Designing an antibody against a mitochondrial import translocase subunit

How can an antibody grip a helical surface where greasy and charged side chains sit side by side? Covering the former is favorable, while burying the latter is costly unless new polar partners replace water. The target posing this problem is a mitochondrial import inner membrane translocase subunit from Chytriomycetaceae. All structures and outcomes here come from a structural model, and although plausible, they are unverified by experiment.

Target sequence: MEHLSESEKKDVSQFVQEEQQRAAFQQQIHLFTDVCWDKCLVNSKVKSGLDRYDEACISQCVERFVDSTKVIVNVFNQVAKDRNQ

Starting antibody variable domains: VH: EVQLQESGPSLVKPSQTLSLTCSVTGDSVTGRGWSWIRKFPGNKLEYMGYINHRGDTTYHPSLKSRISITRDTSKNQYYLQLNSVTTEDTATYYCASLASGVWGAGTTVTVSS VL: DIVLTQSPATLSVTPGDSVSLSCRASQSVLDLLHWYQQKSHESPRLLIKYANERASGIPSRFSGSGSGTDFTLSINSVETEDFGMYFCQQLMQLPLTFGGGTKLEIK

Modelled complex:
């Protein structure tokens, strides 16, 4: 008979909370990417893709806005991995 | 030049589903994130939700239980579905890119018996 | 949620007057703030992006200033086509939010 202990209930609640925070942070990163796309790629419509300068601009732009928010440290490390657009 | 145009019904009965289409020209629907916004009588604007360039969605918490935003990349369109509408959902609905500040013309939807 | 408070709610002026519209954020939005004009039965028109950059085609009588929490839209020598609603919008945090608007009307 399956019955969750108080420890198991606490573990499930913490997991759900962490997944909600991660999802909210990912959505925030996509917003900042959309903003930074607009700010960095003023003339990008004449290009066929992103060059290294454009990628650096977007990455630095997103990181700057992330640093300005009050986000948890472990979510910040995920941002560094996902900045490849 | 990016252009957005809303289409859908102007009258929807209470408890039904409101379905709207946004047609995007001048950019790919996968090229940026897109939003749905509505303006209530009295000029209050409400952000409803956002679909990012990957197709992932974020919804305003007050609508989360009854809203869906989707897209069709082959038609270069994205969509709003709002379930179980009431007269309080009467508004002008806009599609937009809020990062770039580009809005569609808007479509007025009345929810009435 | 970030609340944007616009003041005044209504501003009655004569053409030729210069005016300032205020938008105050409940927490910092850096420079991530847009200003829109909306006339009756029209879609919002982007005036100022990122606090202080005029959008393409916007007359130089419009200017924006501020950062963080306090923002101002200035209109130098109001013209008859300028009457209507003005909204601010923040891009700092989801859900995105709008101010309640300022109605600019003829005295």
């Amino acid at each position: 008979m399956e019955h969750l202990s108080e420890s198991e209930k606490k573990d499930v609640s913490q997991f759900v909370q962490e997944e909600q925070q991660r999802a909210a942070f990912q959505q925030q990163i996509h917003l900042f990417t959309d903003v930074c796309w607009d700010k960095c790629l003023v003339n990008s419509k004449v290009k066929s893709g992103l060059d290294r300068y454009d990628e650096a601009c977007i990455s630095q732009c997103v990181e700057r806005f992330v640093d300005s928010t009050k986000v948890i440290v472990n979510v910040f490390n995920q941002v560094a991995k996902d900045r490849n657009q | 030049e990016v252009q957005l145009q809303e289409s859908g019904p102007s009258l929807v009965k209470p408890s039904q589903t409101l379905s709207l289409t946004c047609s995007v020209t001048g950019d790919s629907v996968t090229g940026r994130g897109w939003s749905w916004i509505r303006k209530f009588p009295g000029n209050k604007l409400e952000y409803m939700g956002y679909i990012n360039h990957r197709g992932d969605t974020t919804y305003h918490p007050s609508l989360k239980s009854r809203i869906s935003i989707t897209r069709d990349t082959s038609k270069n369109q994205y969509y709003l579905q709002l379930n179980s509408v009431t007269t309080e959902d009467t508004a002008t609905y806009y599609c937009a890119s809020l990062a770039s500040g580009v809005w569609g013309a808007g479509t007025t939807v009345t929810v009435s018996s | 949620d970030i609340v944007l408070t616009q003041s005044p709610a209504t501003l009655s002026v004569t053409p030729g007057d210069s005016v300032s519209l205020s938008c105050r954020a409940s927490q910092s939005v850096l420079d991530l703030l847009h200003w829109y004009q909306q006339k009756s039965h029209e879609s919002p028109r982007l005036l100022i992006k990122y606090a202080n950059e005029r959008a393409s085609g916007i007359p130089s009588r419009f200017s924006g200033s501020g950062s963080g929490t306090d923002f101002t839209l200035s209109i130098n020598s109001v013209e008859t086509e300028d009457f209507g609603m003005y909204f601010c919008q923040q891009l700092m945090q989801l859900p995105l939010t709008f101010g309640g608007g300022t109605k600019l009307e003829i005295k």

Residues are numbered sequentially along each chain, without a standard antibody scheme.

Design 1. What does light-chain Leu91Ile do in CDR-L3, where the leucine rests against target Val35? Prediction: The design performs about like the starting antibody in silico. Isoleucine keeps the contact, suggesting that either branched shape fits. A salt bridge to target Lys39 appears elsewhere, while heavy-chain hydrogen bonds to target His30 and Asp34 disappear.

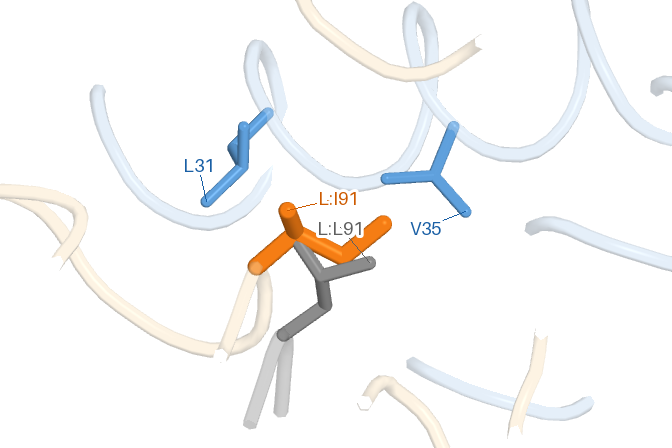
Light-chain Leu91Ile near target Leu31 and Val35, with the old side chain gray, the new one orange and target residues blue. These views use one predicted model apiece and draw its polar contacts as dashes; some don't hold up in repeat predictions, and the text doesn't count them.

Design 2. What follows from pairing heavy-chain Ala99Thr with light-chain Asp31Phe? The CDR-H3 alanine lies against target Asp34 and Val35, and the CDR-L1 aspartate grazes target Lys39 and Phe65. Prediction: The pair is predicted to destabilize the complex. Threonine adds a hydrogen bond to target Asp34, but phenylalanine finds no lasting partner, and light-chain contacts with target Val35 and Ser68 are lost. Either mutation could be responsible.

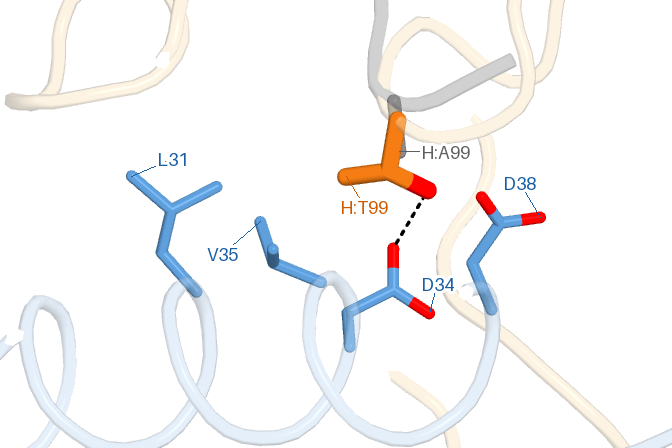
Heavy-chain Ala99Thr near target Leu31, Asp34, Val35 and Asp38.

Design 3. How does heavy-chain Tyr50Ser fare in CDR-H2, where the tyrosine hydrogen-bonds to the backbone of target His30? Prediction: Modelled binding is essentially unchanged. Serine makes no sustained contact, so the bond seems dispensable in this pose, perhaps offset by one that light-chain Tyr50 gains to the target's Val35 backbone.

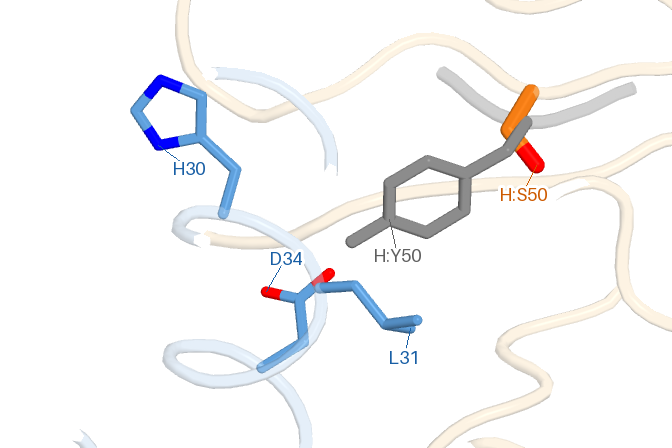
Heavy-chain Tyr50Ser near target His30, Leu31 and Asp34.

Design 4. What happens with heavy-chain Asn52Asp and light-chain Met92Asn together? The CDR-H2 asparagine touches and hydrogen-bonds to target His30, while the CDR-L3 methionine's backbone bonds to target Gln28. Prediction: The design keeps level with the start in silico. The light-chain bond survives, as backbone bonds often can. The antibody shifts, placing the new aspartate beside the like-charged target Asp34, and fresh heavy-chain contacts with target Trp37 and Asp38 may offset that repulsion.

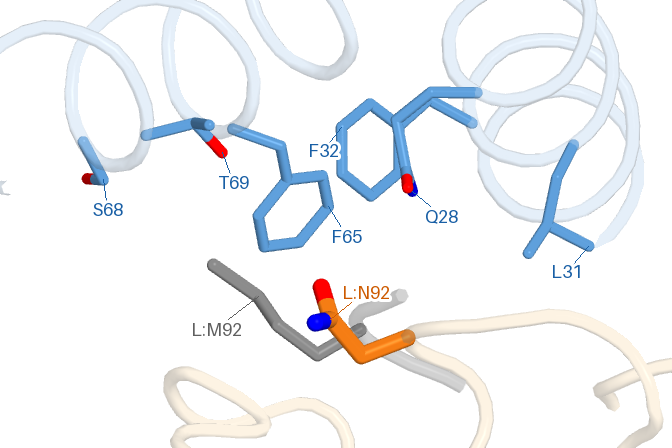
Light-chain Met92Asn near target Gln28, Leu31, Phe32, Phe65, Ser68 and Thr69.

Design 5. What is the effect of light-chain Leu96Met, at a CDR-L3 position touching target Leu31? Prediction: Computed stability stays about the same. Methionine covers the same residue, probably because it offers similar nonpolar bulk.

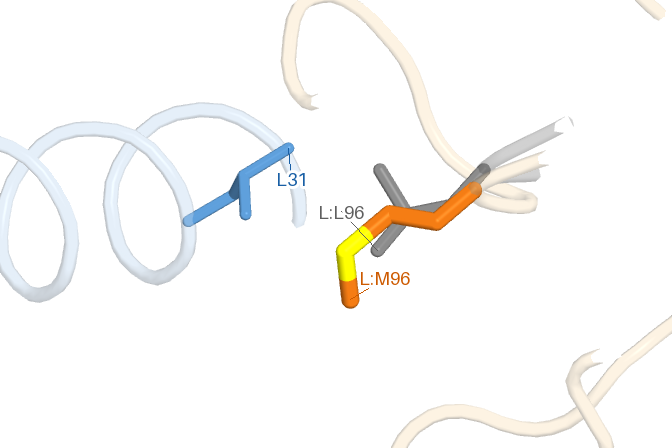
Light-chain Leu96Met beside target Leu31.

Design 6. How does the complex respond to light-chain Leu30Asn and Leu96Val? The first leucine, in CDR-L1, meets target Phe65 and Ser68, and the second meets target Leu31. Prediction: The pair is predicted to bind about as well as the start. Asparagine retains only the Phe65 contact, and valine scarcely reaches Leu31. Heavy-chain Tyr50 now leans on that target leucine, possibly compensating.

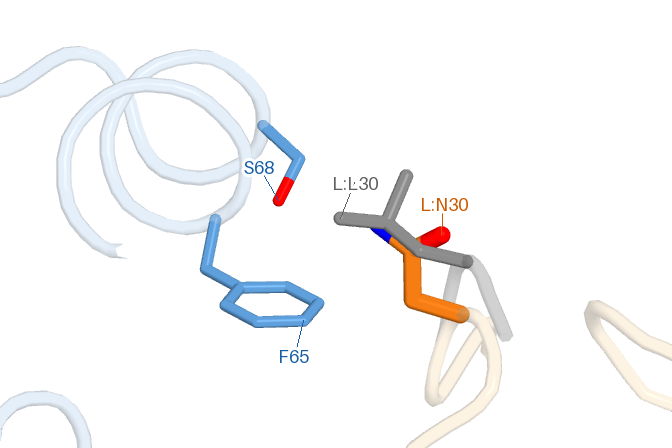
Light-chain Leu30Asn near target Phe65 and Ser68.

Design 7. What comes of heavy-chain Gly31Ala with light-chain Tyr50Asn? The CDR-H1 glycine brushes target Trp37, while the CDR-L2 tyrosine covers target Val35 and Lys39 and hydrogen-bonds to target Asp38. Prediction: Neither gain nor loss emerges in silico. Asparagine only skims target Lys39, but the pose moves and CDR-H1 forms hydrogen bonds with target Trp37, Asp38 and Leu41, the first through the alanine's backbone. These may balance the lost contacts.

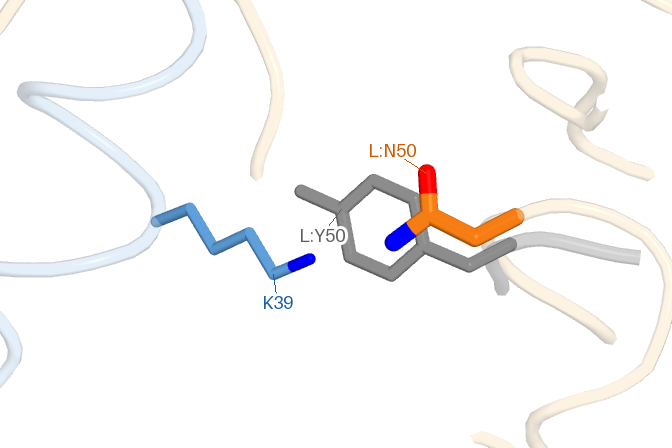
Light-chain Tyr50Asn near target Lys39, with the old binder overlaid on the new pose.

Design 8. What about heavy-chain Gly31Thr, replacing that same glycine at the edge of target Trp37? Prediction: Expected binding hardly moves. Threonine has no consistent contact with the target, which probably explains its lack of effect.

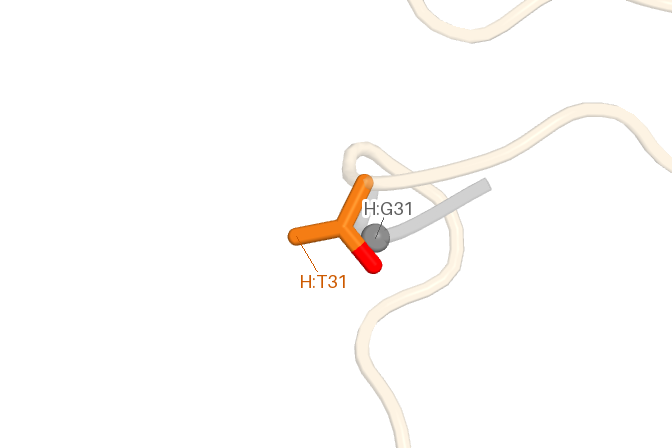
Heavy-chain Gly31Thr, with no target residue close enough to draw.

Design 9. What does light-chain Asp31Asn change, given that the aspartate only grazes target Lys39 and Phe65? Prediction: This design outperforms the start in silico and becomes the best design so far. Asparagine itself merely brushes Phe65, but the antibody resettles. The backbone of heavy-chain Gly33 switches its hydrogen bond from target Asp34 to Asp38, and heavy-chain Asn52 leaves target His30 to bond with Asp34. Removing a negative charge may ease the approach to this acidic patch, though the local contacts do not explain the gain.

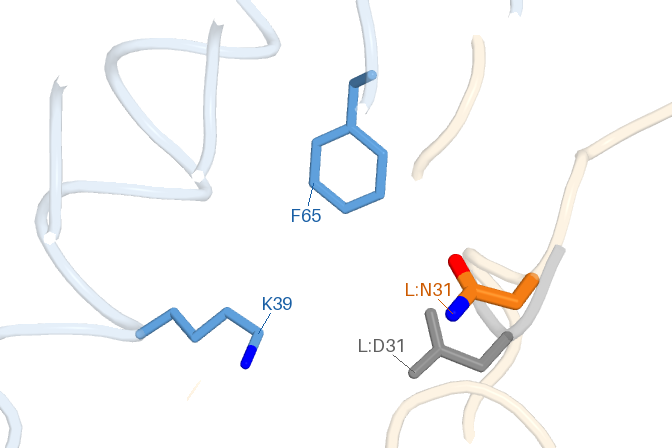
Light-chain Asp31Asn near target Lys39 and Phe65.

Design 10. With light-chain Asn31 carried forward, how does heavy-chain Gly31Trp fare? The glycine's backbone now hydrogen-bonds to target Trp37. Prediction: The design roughly ties the best design so far in silico and is set aside. Tryptophan keeps the bond and reaches target Leu41 and Gly49, but heavy-chain Leu98 loses a backbone bond to target Asp38, perhaps cancelling the benefit.

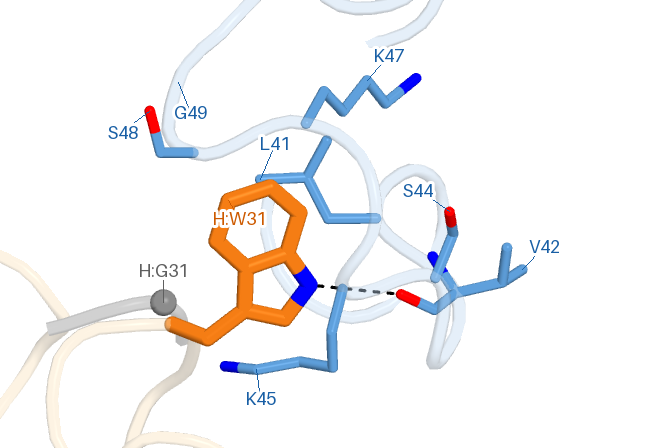
Heavy-chain Gly31Trp near target Leu41, Val42, Ser44, Lys45, Lys47, Ser48 and Gly49.

Design 11. What results from heavy-chain Gly33Phe and Asn52Thr? The CDR-H1 glycine bonds through its backbone to target Asp38, and the asparagine touches and bonds to target Asp34. Prediction: The combination is predicted to bind worse. Phenylalanine lies against target His30, Thr33 and Asp34, threonine loses touch with the target, and heavy-chain Tyr50 also releases Asp34. Stripping polar partners from the aspartates is a likely cost, though the two mutations cannot be separated.

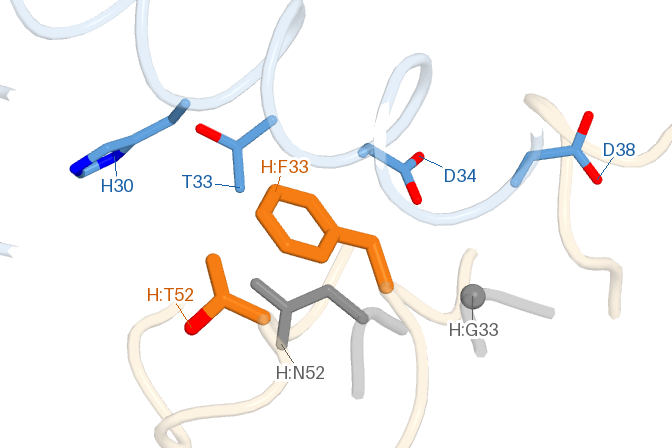
Heavy-chain Gly33Phe and Asn52Thr near target His30, Thr33, Asp34 and Asp38.

Design 12. What happens when heavy-chain Gly31Trp accompanies Gly33Asn? The glycines make backbone hydrogen bonds to target Trp37 and Asp38, respectively. Prediction: Together the mutations are predicted to stabilize the complex, and both enter the best design so far. Asparagine keeps the backbone bond and adds bonds to target Asp38 and the Asp34 backbone. Tryptophan spreads over target Trp37, Leu41 and the Lys45 to Lys47 loop, and bonds to the target's Ser44 backbone. Heavy-chain Arg32 also engages the target backbone. Since tryptophan alone changed little, asparagine may anchor CDR-H1 so the ring can settle, but asparagine is never tested alone.

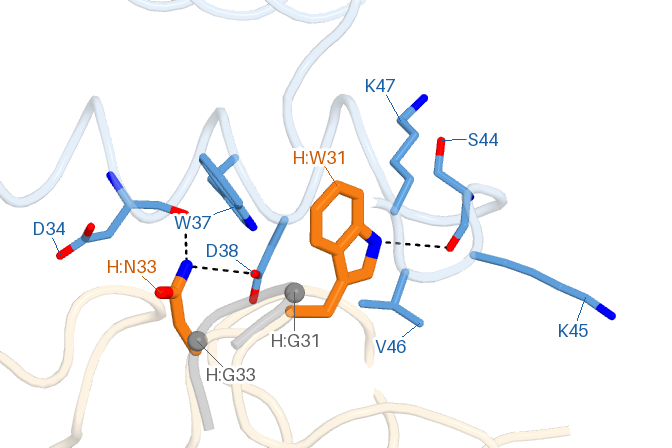
Heavy-chain Gly31Trp and Gly33Asn near target Asp34, Trp37, Asp38, Ser44, Lys45, Val46 and Lys47.

Design 13. How does heavy-chain Leu98Arg perform in CDR-H3, where the leucine sits against target Asp34 and Val35? Prediction: The mutant is predicted to bind better and is carried forward as the best design so far. Arginine forms a salt bridge with target Asp38. Pairing that charge apparently outweighs the loss of a neighboring backbone bond and of light-chain packing on target Leu31 and Val35.

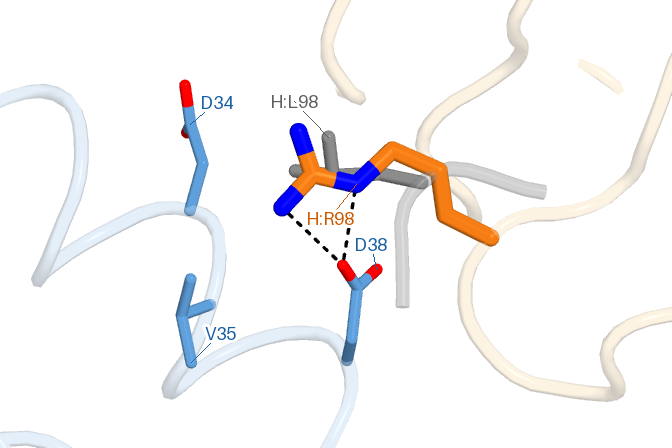
Heavy-chain Leu98Arg near target Asp34, Val35 and Asp38.

Design 14. What does heavy-chain Arg32Thr do in CDR-H1, where the arginine hydrogen-bonds to the backbone of target Leu41 and Ser44? Prediction: It underperforms the best design so far in silico. Threonine touches target Trp37 and Asp38 instead, and heavy-chain Trp31 loses hold of target Trp37 and Lys45. The long arginine probably fastens the two loops together, supporting its neighbor.

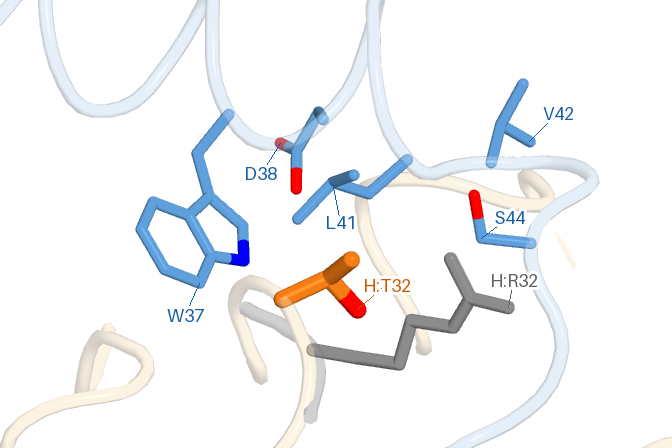
Heavy-chain Arg32Thr near target Trp37, Asp38, Leu41, Val42 and Ser44.

Design 15. What follows from light-chain Glu53Trp in CDR-L2, where the glutamate forms a salt bridge with target Lys39? Prediction: Modelled stability is little changed, and the mutation is not kept. Tryptophan finds no regular partner, so the bridge seems to contribute little, perhaps because water competes for both charges.

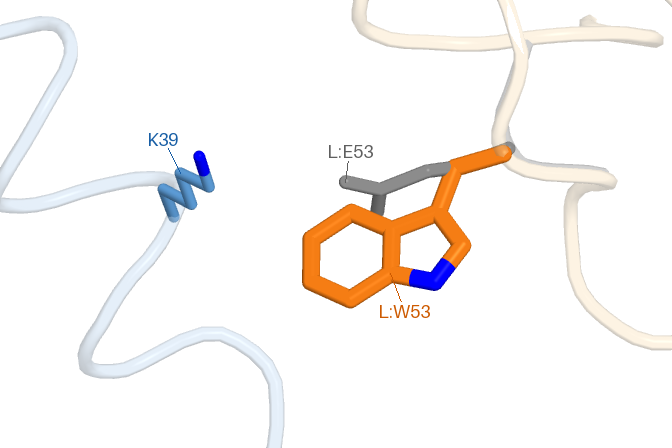
Light-chain Glu53Trp near target Lys39.

Design 13 is the overall best, combining light-chain Asp31Asn with heavy-chain Gly31Trp, Gly33Asn and Leu98Arg. It is predicted to bind far better than the start, with a confidently modelled interface.

Final sequences: VH: EVQLQESGPSLVKPSQTLSLTCSVTGDSVTWRNWSWIRKFPGNKLEYMGYINHRGDTTYHPSLKSRISITRDTSKNQYYLQLNSVTTEDTATYYCASRASGVWGAGTTVTVSS VL: DIVLTQSPATLSVTPGDSVSLSCRASQSVLNLLHWYQQKSHESPRLLIKYANERASGIPSRFSGSGSGTDFTLSINSVETEDFGMYFCQQLMQLPLTFGGGTKLEIK

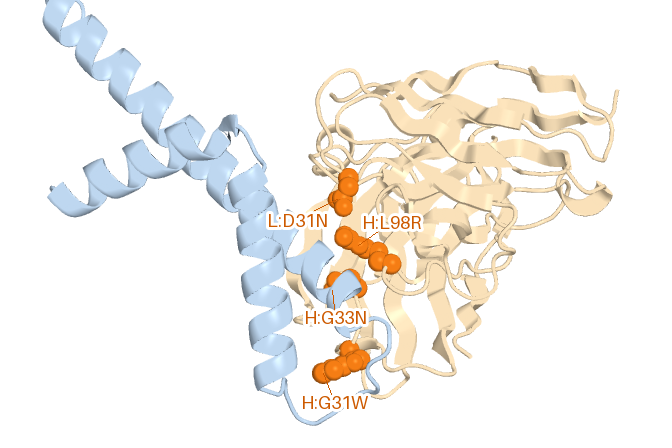
The whole final complex, with the target pale blue, the binder pale orange and side chains that differ from the start as orange spheres.

What does this target want from a binder? The predictions favor polar partners for its Asp34 and Asp38: hydrogen-bonding side chains at heavy-chain positions 33, 50 and 52, and a positive arginine at 98. Against the target's Trp37 and the following loop, they favor a broad ring at heavy-chain position 31, accompanied by Asn33 and by Arg32 reaching the target backbone. Light-chain position 31 does better in silico with neutral asparagine than with aspartate.

Light-chain Leu32, Tyr50, Met92 and Leu94 supply nonpolar cover for target Leu31, Phe32, Val35 and Phe65, although the substitutions tried around this patch bring no predicted gain. The predictions argue against shortening heavy-chain Arg32, against combining a bulky ring at heavy-chain position 33 with the loss of Asn52, and against pairing heavy-chain Thr99 with light-chain Phe31.